# An antibody Fv against a bacterial polyketide cyclase/dehydrase

The starting design was an antibody Fv placed against a bacterial polyketide cyclase/dehydrase.

Target sequence: MTLSHISHTLPYSIERIWDTVTDLERFAWRSDIKEIKILDEHNFIEVTKNGTETHFHTIRLVAYNILEFDLNNESIEGHWIGSFRQQGHETLVDFTENVIAKKWFLKPLLAPYLKRQQKQYLKDLQHELERNSSI

Starting design: VH: QVQLKQSGPGLVAPSQSLSITCTVSGFSSTDYVVSWVRQPPGKGLEWLGVIVNEEDKPYNSALKSRLTISKDNSKSQVFLKMNSLQSEDTARYYCASFYIILAHKLYWGQGTSVTVSA VL: DVLMTQSPLSLPVSLGDQASISCRSSQSLIDDSGDNELEWYLQKPGQSPKLLIYKASTRESGVPNRFSGSGSGTDFTLKISRVEAEDLGVYYCFQDLYEEFTFGGGTKLEIK

Here is the predicted structure of the unmutated complex.
């Protein structure tokens, strides 16, 4: 099992961050996502631009506090948890993934891959929030 | 889109060494694993080895004493070196890559025809 | 070391025939998630191998539904319900569950 964690304070309200992160219909801010298929209240599929489909099952959704999923695709399975805490005019975001590679030859690549994905996600989120704050 | 382009010599003298380069493009980073596969004329596919990183590069056990696979991430290149070639090493040599998140699918190079002639 | 045995080695057909190709593994190809990690490739003359089926039974995008894969554990079958000229070539099963990746010996699908 490979752990990857990122934590960052964003100069935006928790409401804006939460609304952005949880909106499965407005995902254009995600640089890697082609489509999100909503299956039901607790299940959705992210389709990447290169065609990878990842199934997410929602475990917890506590507004402005915790977002938690199980995730599964052809190469990996695991657990994602995001926590959000308002700190004045800023918000602390904390993202943790625990992931298992399904094939032995993927294991050495998994930790750096997850870290790059977390950094890209946070970069995309920050860019979206910056773009909309000028209005 | 992922592309693997191969380069290397086509004719090799017996007992000499083979070197083939596989240049990988279309992956966003070093999130790929490269295998080498060969196919003698009229025969099946034979796996030679795989490189994940410098520390993880298993080889076909029957050939491992003659094989070296290496990777230069700064150039997006993977190299196959095979020593002490004999006529039975005449084959088409392929590189084939897995992307970490699409690990069911091999992306294949065009192949390099290698003839070992006396 | 995993041995992958295909049969038949050569399969002569007429266009429109059904074709059936067998692959047997010396070890189970079921992974820890319960999935069969078995792929089928088609190699046409002068071309690189092309993926048809993965996880024993799932068709790759763009592969016609006349191709179907079945089996579990050590015994696998690829079926073509109605052979077309574009289906001719050599079929390989492949496993990457174990450290030494292994291709089957190949089955040549050719015209009678």
């Amino acid at each position: 099992m490979t752990l990857s964690h990122i934590s960052h304070t964003l100069p935006y309200s928790i409401e804006r961050i939460w609304d952005t992160v949880t909106d499965l219909e407005r995902f254009a801010w995600r640089s890697d996502i082609k489509e999100i298929k909503i299956l039901d209240e607790h299940n959705f599929i992210e389709v990447t631009k290169n065609g990878t489909e990842t199934h997410f099952h929602t475990i917890r959704l506590v507004a402005y506090n915790i977002l938690e999923f199980d995730l599964n695709n052809e190469s990996i399975e695991g657990h994602w948890i995001g926590s959000f805490r308002q700190q004045g005019h800023e918000t602390l975001v904390d993202f943790t993934e625990n992931v298992i590679a399904k094939k032995w030859f993927l294991k050495p690549l998994l930790a750096p891959y997850l870290k790059r994905q977390q950094k890209q996600y946070l970069k995309d989120l920050q860019h979206e929030l910056e773009r909309n704050s000028s209005i | 889109q992922v592309q693997l382009k191969q380069s290397g010599p086509g004719l090799v003298a017996p007992s000499q060494s083979l070197s083939i380069t596989c240049t990988v493009s279309g992956f966003s980073s070093t999130d790929y694993v490269v295998s080498w596969v060969r196919q003698p004329p009229g025969k099946g596919l034979e796996w030679l080895g795989v490189i994940v990183n410098e520390e993880d590069k298993p080889y076909n056990s029957a050939l491992k004493s003659r094989l070296t696979i290496s990777k230069d991430n700064s150039k997006s290149q993977v190299f196959l070196k095979m020593n002490s070639l004999q006529s039975e090493d005449t084959a088409r040599y392929y590189c084939a890559s897995f992307y970490i998140i699409l690990a069911h699918k091999l992306y294949w190079g065009q192949g390099t025809s290698v003839t070992v002639s006396a | 070391d995993v041995l992958m045995t295909q049969s038949p080695l050569s399969l002569p057909v007429s266009l429109g025939d059904q074709a059936s190709i067998s692959c047997r593994s010396s070890q189970s190809l079921i992974d820890d998630s319960g999935d069969n990690e078995l792929e089928w490739y088609l190699q046409k003359p002068g071309q690189s191998p092309k993926l048809l089926i993965y996880k024993a039974s799932t068709r790759e995008s763009g592969v016609p539904n006349r191709f179907s894969g079945s089996g579990s554990g050590t015994d696998f079958t690829l079926k073509i319900s109605r052979v077309e000229a574009e289906d001719l070539g050599v079929y390989y099963c492949f496993q990457d569950l174990y450290e030494e990746f292994t291709f089957g010996g190949g089955t040549k699908l050719e015209i009678k």

Numbering is sequential along each chain, not an antibody scheme. Binder residues carry VH or VL, and all others are the target's. Nothing was measured: every structure and outcome here was computed.

The Fv covered a largely hydrophobic helical stretch from W104 to Y113. CDR-H3 reached from there to T52, E74 and S75, while acidic VL residues surrounded K103.

## Step 1: VH L102F

VH L102, in CDR-H3, packed against T52. What the swap did, in the prediction, was sharply reduce binding. The phenylalanine lay against S75, the pose moved, and VH A103 lost its backbone hydrogen bonds to S75 and K103. The rigid ring probably fitted this polar patch poorly.

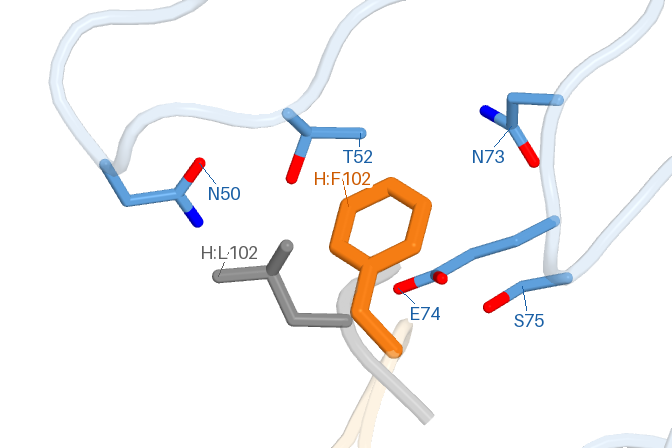
VH L102F near T52, E74 and S75, with the old side chain gray, the new one orange and target residues blue. In every panel, a dashed line is a polar contact in that particular model; the description keeps to bonds found in a majority of the models.

## Step 2: VH V52M/VL E99K

VH V52, in CDR-H2, rested on F105, P108 and L109, and VL E99, in CDR-L3, on W104. Against the target, this form was predicted to perform far worse than the working design. The Fv shifted, with methionine reaching L109, P112 and Y113 and lysine finding no stable partner. Either swap could have unseated it.

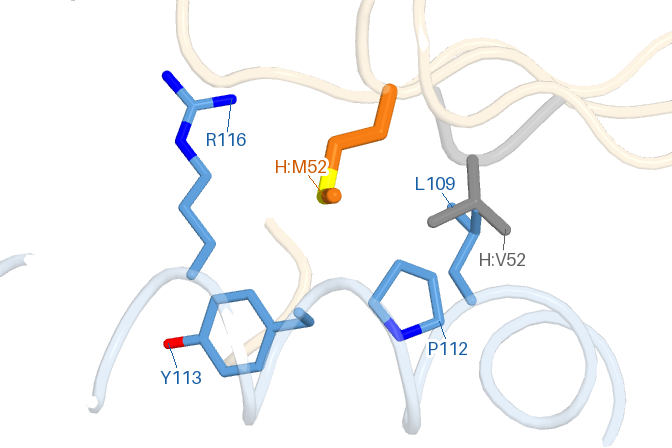
VH V52M near L109, P112 and Y113, with the old binder laid onto the new pose.

## Step 3: VH I101T

VH I101, in CDR-H3, contacted both T52 and Y113. The computed verdict was that the swap strongly destabilized binding. No reliable pose emerged, so contacts could not explain it, though threonine may have been too short to span the two.

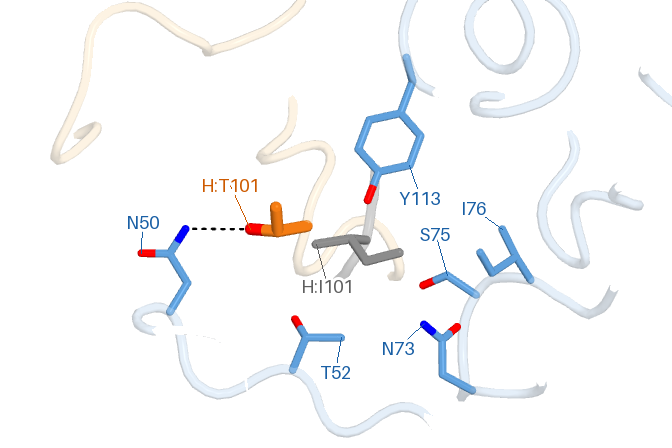
VH I101T near T52, N73 and Y113.

## Step 4: VH D31V/I100V

VH D31, in CDR-H1, leaned on Y113 and formed a salt bridge with R116. VH I100, in CDR-H3, touched L106, L109, L110 and Y113 and made a backbone hydrogen bond to S75. The pair was expected to weaken binding. Both valines kept Y113, but the salt bridge, the L110 contact and the S75 bond disappeared. Lost charge and shorter reach may both have mattered.

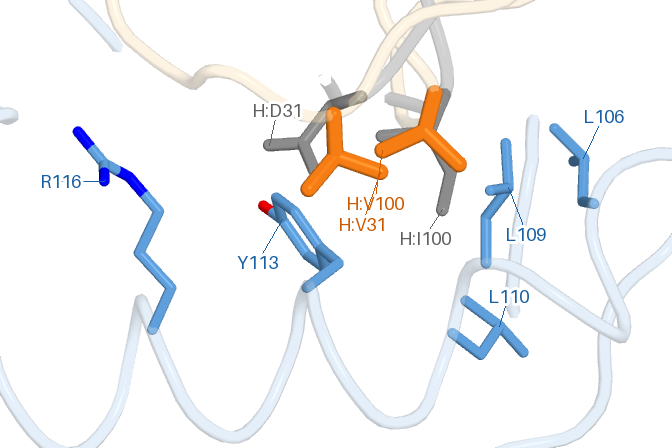
VH D31V/I100V near L109, L110, Y113 and R116.

## Step 5: VH V52M

Here the valine on F105, P108 and L109 was replaced alone. Frankly, the modelled mutant looked like a major setback. Methionine again reached L109 and P112, and the pose slid, pulling VH D31 off Y113 and R116. This swap sufficed to do damage, probably because the site needed a compact side chain.

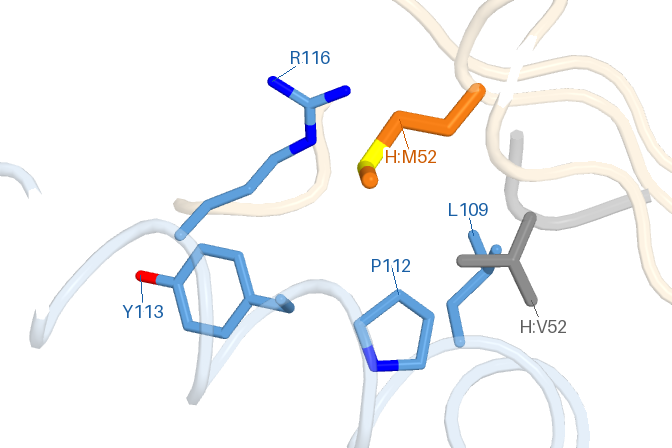
VH V52M near L109 and P112, with the old binder laid onto the new pose.

## Step 6: VL K55Y

VL K55, in CDR-L2, sat close to the like-charged K102. What tyrosine did there was greatly reduce predicted binding. The model settled on no trustworthy pose, leaving the cause unclear despite the removal of an apparent repulsion.

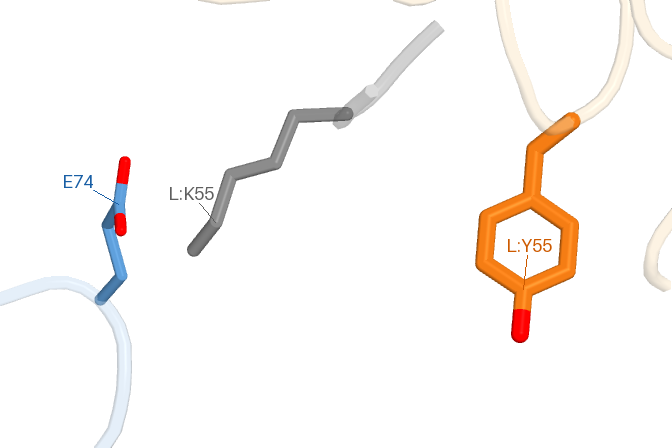
VL K55Y near E74, with the variant laid onto the earlier design's pose.

## Step 7: VL E39F

VL E39, in CDR-L1, formed a salt bridge with K103. This form was predicted to perform on a par with the working design and was not kept. Phenylalanine only grazed K103, and contacts elsewhere came and went. The bridge seemed dispensable, perhaps because VL E37 and VL D96 also paired with that lysine.

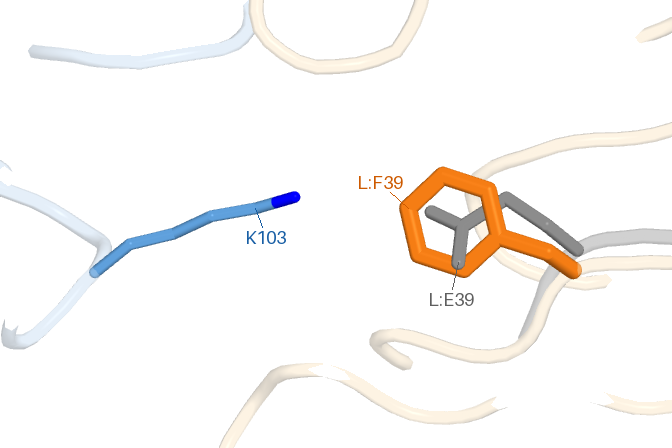
VL E39F beside K103.

## Step 8: VH Y32V/L102Q

VH Y32, in CDR-H1, just brushed L109, and VH L102 lay on T52. The computed verdict was stabilizing for binding, and both swaps entered the working design. Valine remained marginal, while VH Q102 made a backbone hydrogen bond to S75 and VH I101 gained N73. Flexible, polar glutamine plausibly suited this patch, though neither swap was tested alone.

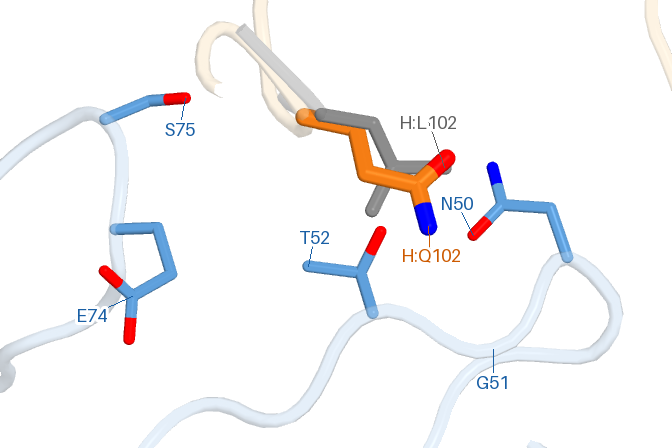
VH L102Q near N50, T52 and S75.

## Step 9: VH I100P/A103R

VH I100 packed on L109, L110 and Y113. VH A103, also in CDR-H3, touched F105 and L106, with backbone hydrogen bonds to S75 and K103. The pair was expected to weaken binding severely. Proline kept its backbone bond to S75 but traded L110 and Y113 for F105 and L106. Arginine lost both alanine's bonds and merely skimmed N50, G51, T52 and E74, suggesting it was too large.

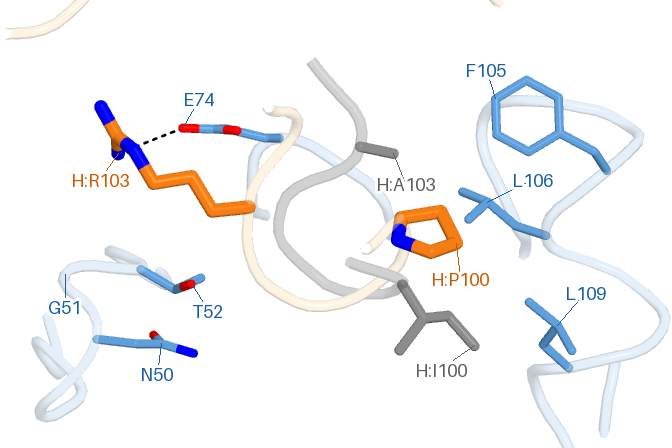
VH I100P/A103R near T52, E74, F105 and L109.

## Step 10: VL E39P

VL E39 still held its salt bridge with K103. In the model, the proline mutant looked like an improvement, and it became the working design. Proline made no lasting target contact, while VH Q102 gained a hydrogen bond to T52. Phenylalanine had also removed the charge, without a gain, so an indirect effect on local shape seemed likelier.

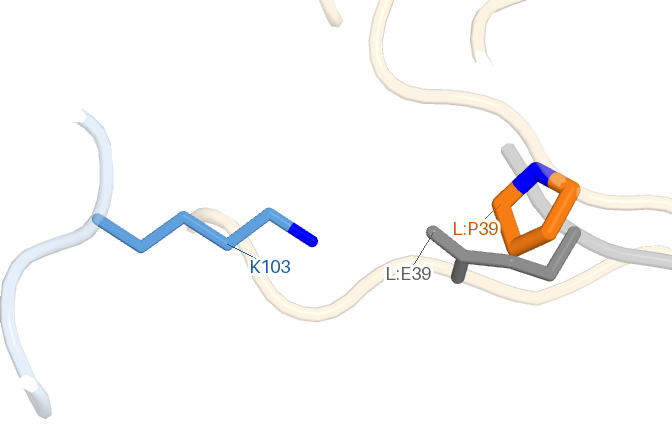
VL E39P near K103.

## Step 11: VH I101Q/VL E37Q/VL F101W

VH I101 now touched T52, N73, I76 and Y113. VL E37, in CDR-L1, paired with K103, and VL F101, in CDR-L3, rested on W104 and F105. What the three did together was boost predicted binding, and all were carried forward.

VH Q101 kept T52 and Y113 and hydrogen-bonded to N73, apparently supplying the reach threonine lacked. VL Q37 stayed against K103 without the salt bridge, and VL W101 kept both aromatic partners. VH Y99 gained hydrogen bonds to N50 and Y113. No single swap could be credited.

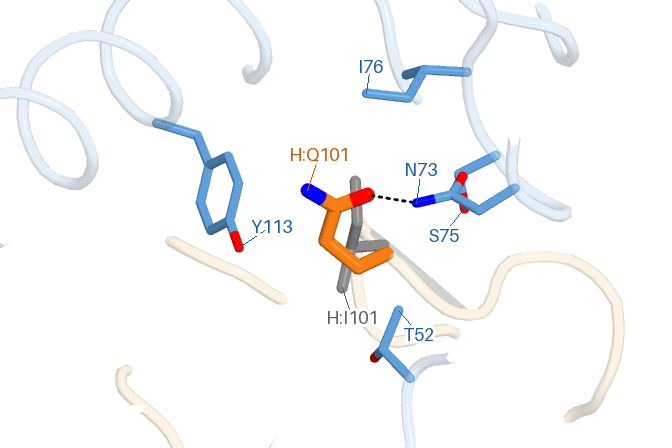
VH I101Q near T52, N73 and Y113.

## Step 12: VH D31A/VH F98R/VL Y98F

VH D31 contacted Y113 and R116, VH F98 in CDR-H3 packed on F105, and VL Y98 in CDR-L3 made a backbone hydrogen bond to W104. This form was predicted to perform worse than the working design. Alanine lost the R116 salt bridge, arginine brought positive charge near K103, and phenylalanine hardly met W104. Any of these might have contributed.

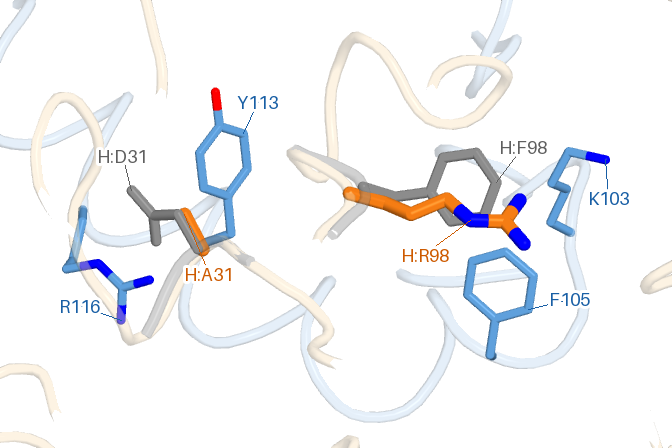
VH D31A/F98R near K103, F105, Y113 and R116.

## Step 13: VH V33D/D56T

VH V33, in CDR-H1, packed on F105, while VH D56, in CDR-H2, grazed P108. The computed verdict was heavily destabilizing for binding. Threonine settled on P108, but the new aspartate left F105 for L109. Placing a charge on that hydrophobic surface was the likelier cause, although it was not isolated.

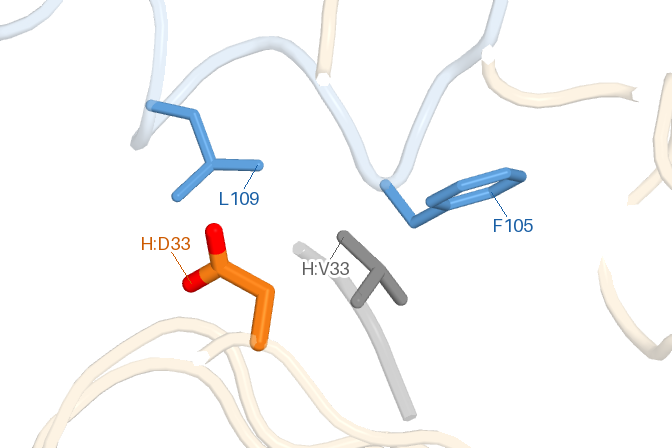
VH V33D near F105 and L109.

## Step 14: VH I100D

VH I100 still covered L109, L110 and Y113 and bonded through its backbone to S75. The swap was expected to weaken binding drastically. Aspartate retained only a faint contact with Y113, probably because a short, charged side chain could not replace hydrophobic packing.

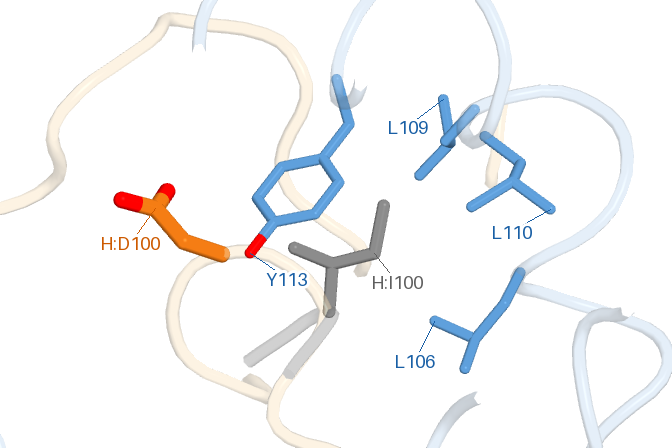
VH I100D near L106, L109, L110 and Y113.

## What the target wants

The best design came from step 11 and carried VH Y32V/I101Q/L102Q and VL E37Q/E39P/F101W. It was predicted to bind far better than the start, with a confidently modelled interface.

Final design: VH: QVQLKQSGPGLVAPSQSLSITCTVSGFSSTDVVVSWVRQPPGKGLEWLGVIVNEEDKPYNSALKSRLTISKDNSKSQVFLKMNSLQSEDTARYYCASFYIQQAHKLYWGQGTSVTVSA VL: DVLMTQSPLSLPVSLGDQASISCRSSQSLIDDSGDNQLPWYLQKPGQSPKLLIYKASTRESGVPNRFSGSGSGTDFTLKISRVEAEDLGVYYCFQDLYEEWTFGGGTKLEIK

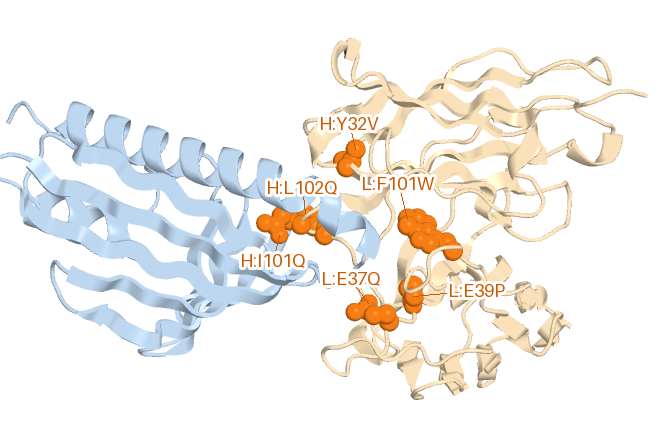
The whole final complex, with the target pale blue, the binder pale orange and side chains that differ from the start as orange spheres.

The predictions favored hydrophobic cover for the helical stretch: compact valines at VH 33 and VH 52, isoleucine at VH 100, and aromatics at VH 98 and VL 101. Toward N50, T52, N73 and S75, they favored glutamines at VH 101 and VH 102, beside a small VH A103 bonding through its backbone. VH D31 stayed paired with R116, VL D96 with K103, and VL K55 ended up paired with E74. K103's other two acidic partners could go.

The predictions argued against charge on the hydrophobic surface, methionine at VH 52, threonine at VH 101, phenylalanine at VH 102 and tyrosine at VL 55. Evidence at VH 31, VH 33, VH 98 and VH 103, and for every retained swap except VL E39P, came only from combined changes.